Mutating an antibody Fv against a COQ10 START domain protein

The binder covered a highly charged patch of the target, formed by a short helix, neighbouring strands and a small acidic loop. Arginines and acidic side chains lay close together there, with a few valines and alanines between them. The target was a coenzyme Q-binding protein with a COQ10 START domain, from Pseudonocardiaceae, and the sequence may represent just one domain.

Target sequence: MTGARYRFRSSWLLPGTVPERVFDVVTDLAGYPKWWSDVRAVRRVDDDTAELVCRSRLPFRIVVRMHRDHQDERTGLMRVRLSGDLDGTLAGAVRAAGAGTLLEITQDVQARKELLRRFDTVARPLFRANHALMMRRGHRGLSAYLA

Starting antibody Fv: VH: QVQLQQSDAELVKPGASVKISCKASGYDITEDSVHWVKQKPEQGLEWIGYIAARNGKTKYNEKFKGKATLTADKSSSTAYMQLNSLTSEDSAVYFCKMPPPDYWGQGTTLTVSS VL: DIVMTQSQKFMSTSLGNRVSVTCKASQNINQIVAWFQQKPGQSPKTLIYSASMRVSGVPDRFTGSGSGTDFTLTINNVQSEDLAEYFCQQEYVTPFTFGGGTKLEIK

The predicted pose of the binder on its target:
Amino acid sequence: MTGARYRFRSSWLLPGTVPERVFDVVTDLAGYPKWWSDVRAVRRVDDDTAELVCRSRLPFRIVVRMHRDHQDERTGLMRVRLSGDLDGTLAGAVRAAGAGTLLEITQDVQARKELLRRFDTVARPLFRANHALMMRRGHRGLSAYLA
Amino acid sequence: QVQLQQSDAELVKPGASVKISCKASGYDITEDSVHWVKQKPEQGLEWIGYIAARNGKTKYNEKFKGKATLTADKSSSTAYMQLNSLTSEDSAVYFCKMPPPDYWGQGTTLTVSS
Amino acid sequence: DIVMTQSQKFMSTSLGNRVSVTCKASQNINQIVAWFQQKPGQSPKTLIYSASMRVSGVPDRFTGSGSGTDFTLTINNVQSEDLAEYFCQQEYVTPFTFGGGTKLEIK
Repeated sequence: MTGARYRFRSSWLLPGTVPERVFDVVTDLAGYPKWWSDVRAVRRVDDDTAELVCRSRLPFRIVVRMHRDHQDERTGLMRVRLSGDLDGTLAGAVRAAGAGTLLEITQDVQARKELLRRFDTVARPLFRANHALMMRRGHRGLSAYLA
Repeated sequence: QVQLQQSDAELVKPGASVKISCKASGYDITEDSVHWVKQKPEQGLEWIGYIAARNGKTKYNEKFKGKATLTADKSSSTAYMQLNSLTSEDSAVYFCKMPPPDYWGQGTTLTVSS
Repeated sequence: DIVMTQSQKFMSTSLGNRVSVTCKASQNINQIVAWFQQKPGQSPKTLIYSASMRVSGVPDRFTGSGSGTDFTLTINNVQSEDLAEYFCQQEYVTPFTFGGGTKLEIK
């Protein structure tokens, strides 16, 4: 039996910046620790693959490998495959929104089975809440970084 | 338990070609890339390139383009590096390496001697 | 290509001492550097990645620090088995270049 599946959608409004700059920063995984406090370490595996170590307020860390599937600056679309403590996909889209940029993020992931199977009724709400806080911190961090 | 087992040492003449293998056991090489590194005595380590076994994508250090050709066989979980037009400058120990958790092969010594 | 410079090729120390091996990148690589130990006749062994993240099983007397262009591997309480050559490698952008190495000798 596989671990619990999660689907998330986030919309980040980034005032006063252009889509091209947001795209460049978001696709530069090596720079994530500069603006996203939950991203503790990044290691590049090859041109299309990086490993990220994420740690939030919960008493565990998440280690994921991100594999680039699609990245097109002209369309503002990006997609990565995730493996490791989370398996699945992460997609992003940037577009102009007034004087700023809207970054839409969708995630379709399956969490590590043993942890979530043992504590499913408690772990799912906590994981969702932790994810929401992590994304809020990412939104704030990116906004400050781009300002 | 992950192990990278490389093929045995080679003694070859200038102008020949050699193909060094790197077999992964206990790990699915299609989830990662296999990197190759050259080490000459007194000259340290040089990164040759990688192959992503999932899709066959390669990237080479420009210094080794034309010298090295990287391939992989998913079914046998084995990566290969072919070195062509060998000269004495190609005499070295060659390592394969897989990224995190970092696993290194035992090394393959290549001696090119006339 | 990013040049990784280890300015000291040789270092000598005594058991129990603290030693620091330095590595400088020719441009900003954030914290995307790894450190390797290589004993004579052996393959390299990864000690540290992402500047400061110790690989599982590596003794905690090995620590890494630095960001940007300047990086340090520190070995506290040096042991006889630490006799080896130490290399840094940037993993920021291909080609993933290595430093020239620092040989640690123990008196």

The structures and binding effects described here, however plausible, were all computed rather than measured. Binder residues carry H: or L: for the heavy or light chain, and target residues have no prefix. Numbering runs sequentially along each chain and follows no antibody scheme.

In round 1, with N to W at position L:30, the binder was predicted to hold the target just as firmly. This CDR-L1 asparagine had hydrogen bonded to K34 and the backbone of A30, whereas tryptophan simply lay against K34. Nonpolar contact perhaps made up for the lost bonds. The starting design remained the running best.

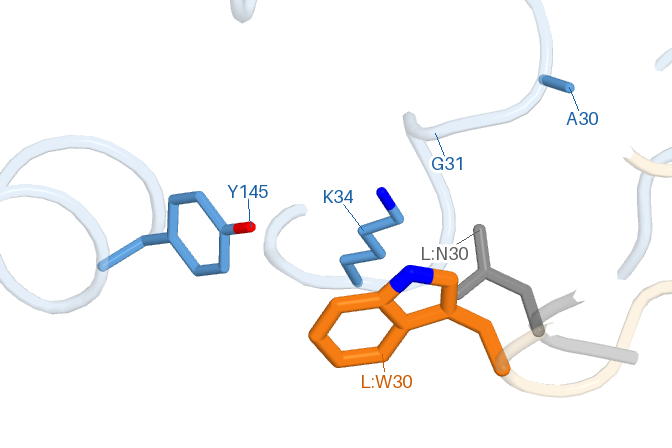
N to W at position L:30 near A30, G31, K34 and Y145, with the old side chain gray, the new one orange and target residues blue. In every panel, a dashed line is a polar contact in that particular model; the text follows the consensus of the predictions, so the two can differ.

Round 2 combined P to I at position H:100, P to V at position H:101 and N to W at position L:30, and the modelled association improved. In CDR-H3, H:P100 had rested on R43 and E51, its backbone hydrogen bonded to R65. Isoleucine instead packed against V45 and R65, plausibly suiting the valine and the arginine's hydrocarbon stem. Neither residue at H:101 made lasting contact, and L:W30 again met K34. This round could not apportion the credit, and all three mutations were carried forward.

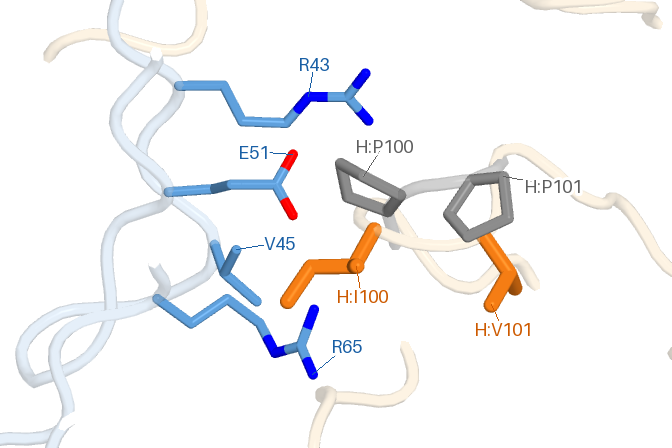
P to I at position H:100 and P to V at position H:101, with R43, V45, E51 and R65.

Round 3, the reversal I to P at position H:100, was a large predicted setback. Proline still touched V45 and R65, but the salt bridge to R65 passed from H:E31 back to H:D32, and H:R54 lost a hydrogen bond to T49. Isoleucine evidently mattered in this background, perhaps through a closer fit or a less constrained loop, and it stayed.

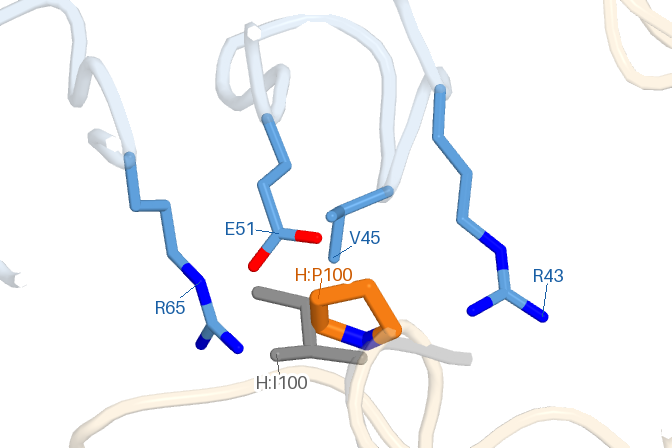
I to P at position H:100, with R43, V45, E51 and R65.

Round 4 brought I to Q at position H:100, Y to N at position L:49 and T to V at position L:94, which I read as a large loss for predicted binding. Previously H:I100 had covered V45 and R65, the framework residue L:Y49 had leaned on R43, and L:T94 in CDR-L3 had grazed D47. The variant could not be placed reliably on the target, so no single mutation could be blamed. None was kept.

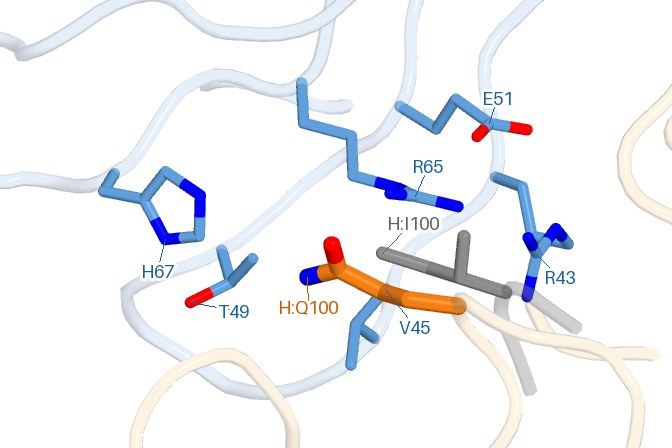
I to Q at position H:100, with R43, V45, T49, E51, R65 and H67.

In round 5, the variant with I to P at position L:32 had a computed bond about as strong as in the running best. Isoleucine had packed against A30 and V42, while proline only brushed V42. Its CDR-L1 neighbour L:Q31 moved from P33 to A41 and the V42 backbone, possibly compensating. Isoleucine was retained.

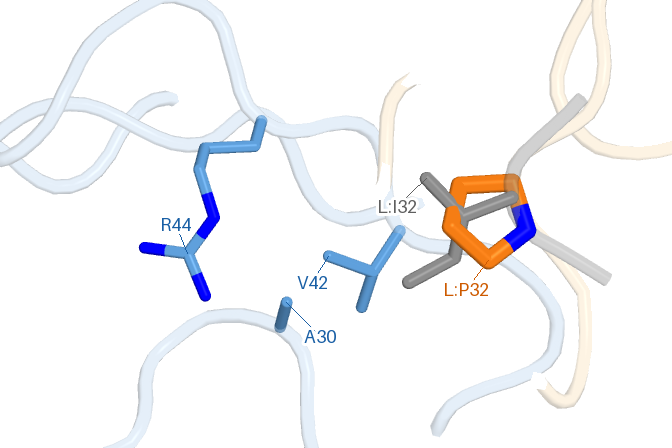
I to P at position L:32, with A30, V42 and R44.

Round 6, S to N at position H:33, was predicted to be strongly unfavorable. This CDR-H1 serine had sat against D46 and hydrogen bonded to the V45 backbone. With asparagine no dependable binding arrangement emerged. I suspect the larger amide did not fit where the hydroxyl had, and serine stayed.

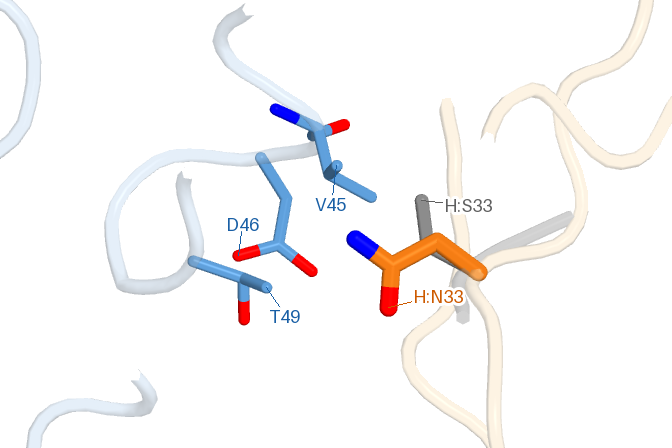
S to N at position H:33, overlaid on the earlier design's pose, with V45, D46 and T49.

In round 7, with F to W at position L:96, the binder was expected to hold the target more firmly. Both CDR-L3 rings packed on R44, and L:Y92 actually lost its backbone hydrogen bond to that residue, so the contacts alone did not explain the gain. A broader, electron-rich indole may simply be the better partner for arginine. This variant became the running best.

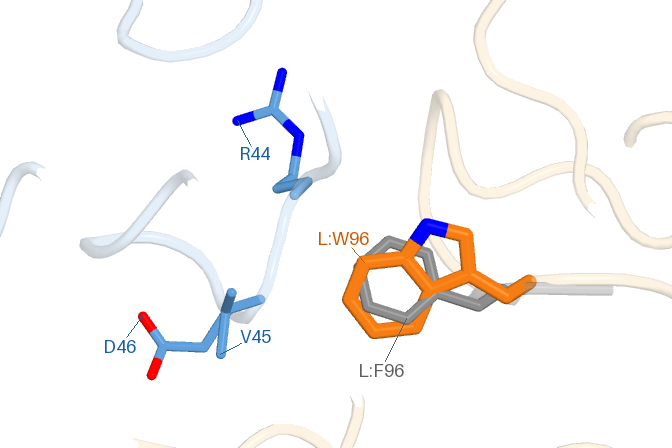
F to W at position L:96, with R44, V45 and D46.

In round 8, with Y to R at position L:49, the modelled association deteriorated. Tyrosine had offered R43 an uncharged ring. Arginine kept that contact and formed a salt bridge with E51, but it also put positive charge beside R43, while H:E31 lost its salt bridge to R81. Repulsion may have outweighed the new pairing, and the mutation was dropped.

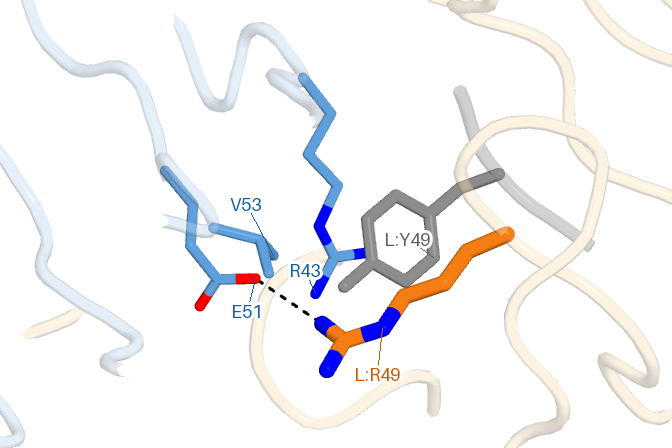
Y to R at position L:49, with R43, E51 and V53.

Round 9, Y to W at position H:50, amounted to a neutral change in the prediction. Both rings at this CDR-H2 position covered D46 and D47, but tryptophan lacked tyrosine's hydrogen bonds to D47. Either those bonds were worth little or the larger ring offset their loss. The running best kept tyrosine.

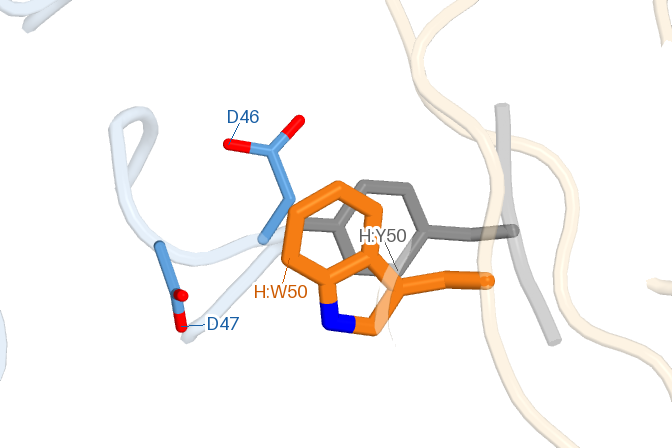
Y to W at position H:50, with D46 and D47.

Round 10 made R to G at position H:54, to my eye a gain for predicted binding. The CDR-H2 arginine had stood close to R81, and glycine made no persistent contact, so relief of charge repulsion was a likely reason. Across the interface, L:W30 also settled onto A30 and G31 and hydrogen bonded to D28. The mutation joined the running best.

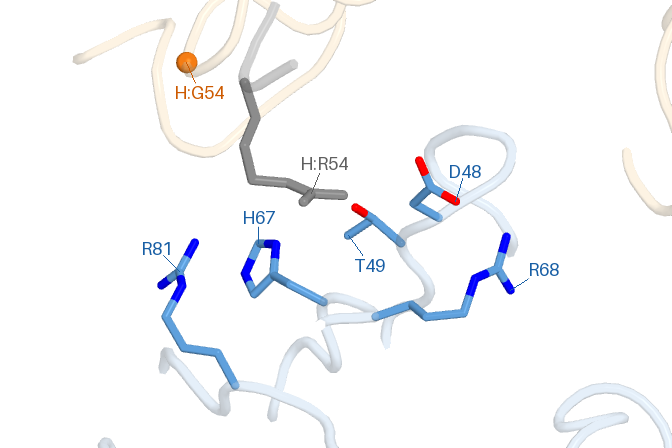
R to G at position H:54, with D48, T49, H67, R68 and R81.

In round 11, the variant with Q to V at position L:31 had a weaker computed bond than the running best. Glutamine had reached P33 and hydrogen bonded to the A30 backbone. Valine, short and nonpolar, did neither, and L:W30 lost its hold on D28, A30 and G31. Glutamine probably helped seat CDR-L1 on the helix, and it was retained.

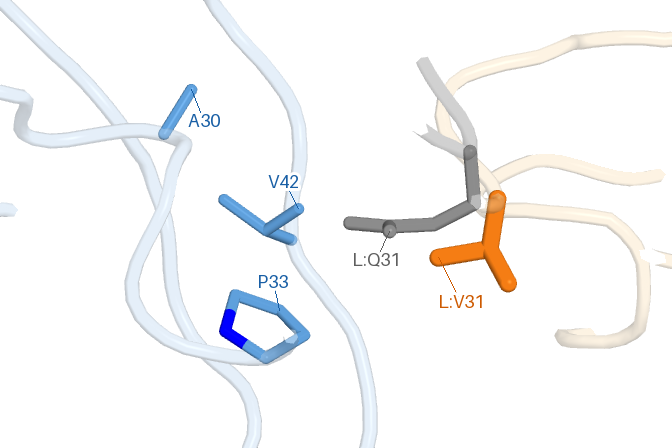
Q to V at position L:31, with A30, P33 and V42.

Round 12, S to G at position H:33, came out as highly unfavorable for predicted binding. Serine's hydrogen bond, by then made to D46, disappeared, and glycine scarcely reached V45. L:W30 again slipped from D28, A30 and G31. Together with round 6, this suggested a site needing a hydroxyl on a small side chain. Serine stayed.

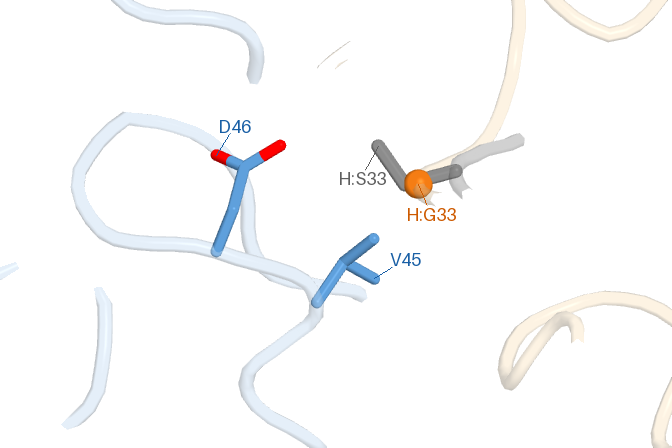
S to G at position H:33, with V45 and D46.

In round 13, with E to R at position H:31, P to V at position H:99 and Y to N at position L:92, the binder was predicted to hold on about as firmly. Either residue at H:31 only skimmed R65. H:V99 preserved proline's backbone hydrogen bond to R43 and contact with V45, and added packing on R43. L:N92 gave up tyrosine's contacts with D28 and A30 but gained another hydrogen bond to R44, while L:W96 came away from R44 and V45. Gains and losses may have cancelled, and none of the three was adopted.

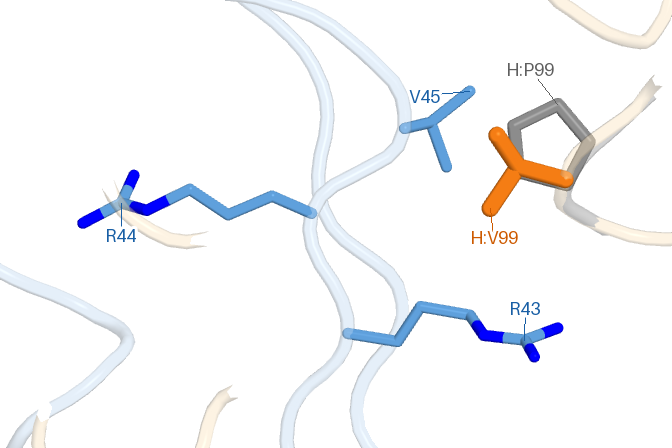
P to V at position H:99, with R43, R44 and V45.

In round 14, with P to E at position H:99, the modelled association deteriorated sharply. Proline had sat on V45 with its backbone bonded to R43, but the glutamate variant found no convincing placement. Since valine had been tolerated in combination, charge against this nonpolar spot seemed the likelier problem than losing the ring. Proline remained.

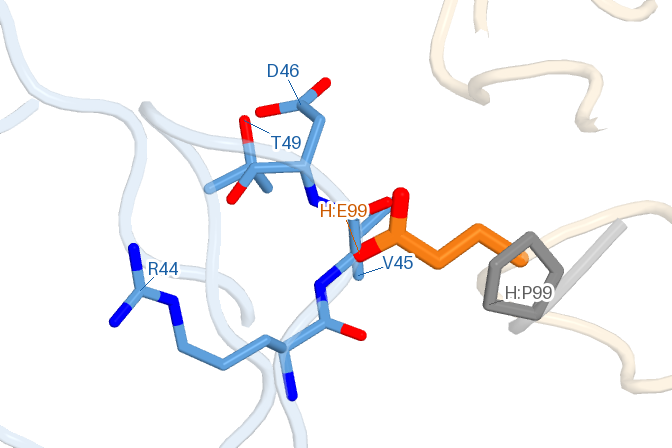
P to E at position H:99, overlaid on the earlier design's pose, with R44, V45, D46 and T49.

Round 15 joined I to L at position H:100, W to I at position L:30 and W to F at position L:96, and was a predicted setback. Leucine kept V45 and R65 and added E51. L:I30 retained only K34, losing D28, A30 and G31, and L:F96 kept R44 but lost V45. Reduced coverage by the smaller light-chain residues could explain this, in line with round 7, though the effects were not separated. All three were discarded.

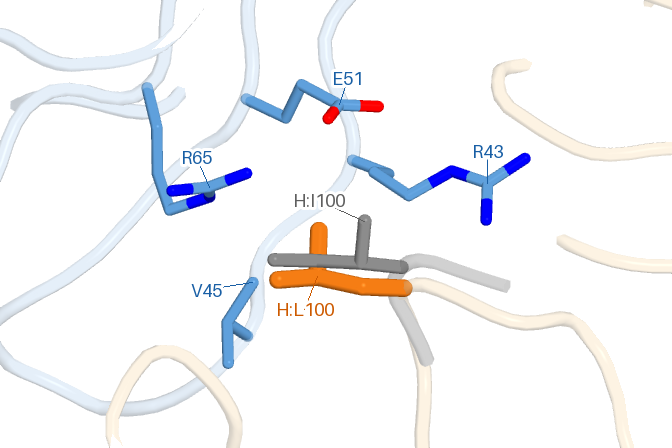
I to L at position H:100, with R43, V45, E51 and R65.

Round 16, I to K at position H:100, struck me as a non-event for predicted binding. Lysine still packed against R65, but it left V45 and brought like charge near the arginine. The contacts did not explain this tolerance, although lysine's hydrocarbon stem may have partly stood in for isoleucine. The running best was unchanged.

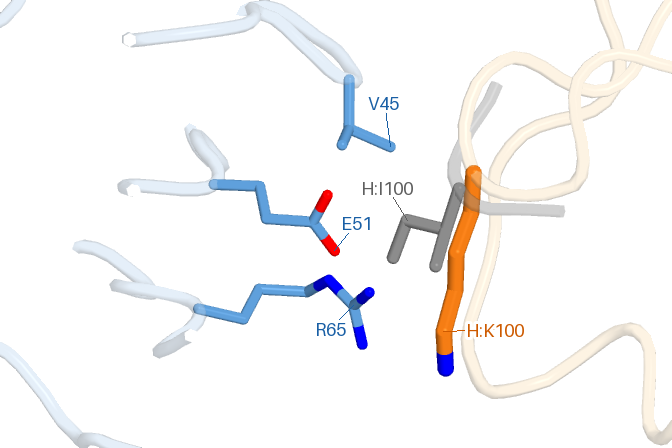
I to K at position H:100, with V45, E51 and R65.

The best design overall was the one from round 10, with a confidently modelled interface and far better predicted binding than the start. It differed from the start by H:G54, H:I100, H:V101, L:W30 and L:W96.

Final sequence: VH: QVQLQQSDAELVKPGASVKISCKASGYDITEDSVHWVKQKPEQGLEWIGYIAAGNGKTKYNEKFKGKATLTADKSSSTAYMQLNSLTSEDSAVYFCKMPIVDYWGQGTTLTVSS VL: DIVMTQSQKFMSTSLGNRVSVTCKASQNIWQIVAWFQQKPGQSPKTLIYSASMRVSGVPDRFTGSGSGTDFTLTINNVQSEDLAEYFCQQEYVTPWTFGGGTKLEIK

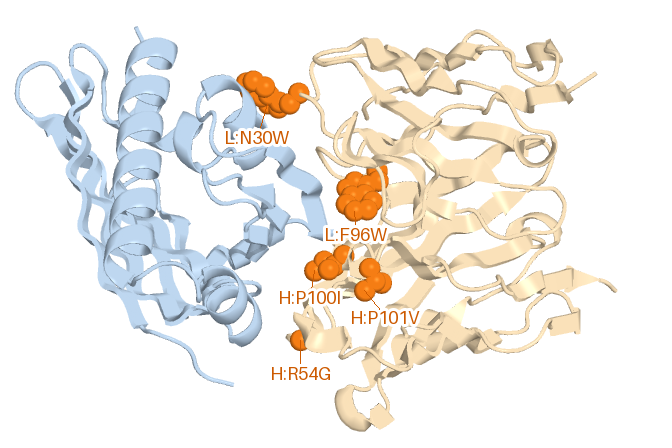
The final complex, with the target pale blue, the binder pale orange and side chains that differ from the start as orange spheres.

For this target, the predictions favored a binder centred on the stretch from R43 to D47. They called for serine at H:33 beside D46, a compact nonpolar residue at H:99 over V45, and tryptophan at L:96 across R44 and V45. At H:100, isoleucine against V45 and R65 did much better than proline, though lysine was tolerated. Tyrosine suited L:49 beside R43, either tyrosine or tryptophan served at H:50, and glutamine at L:31 appeared to anchor the helix side. L:W30 covered that helix too, but neither it nor H:V101 was shown to help alone. Salt bridges from H:D102 to R43, H:K59 to D47 and H:K57 to D48 persisted without being tested. The predictions argued against arginine at L:49 or H:54, where it faced the target's own arginines, against glutamate at H:99, and against enlarging or removing the side chain at H:33.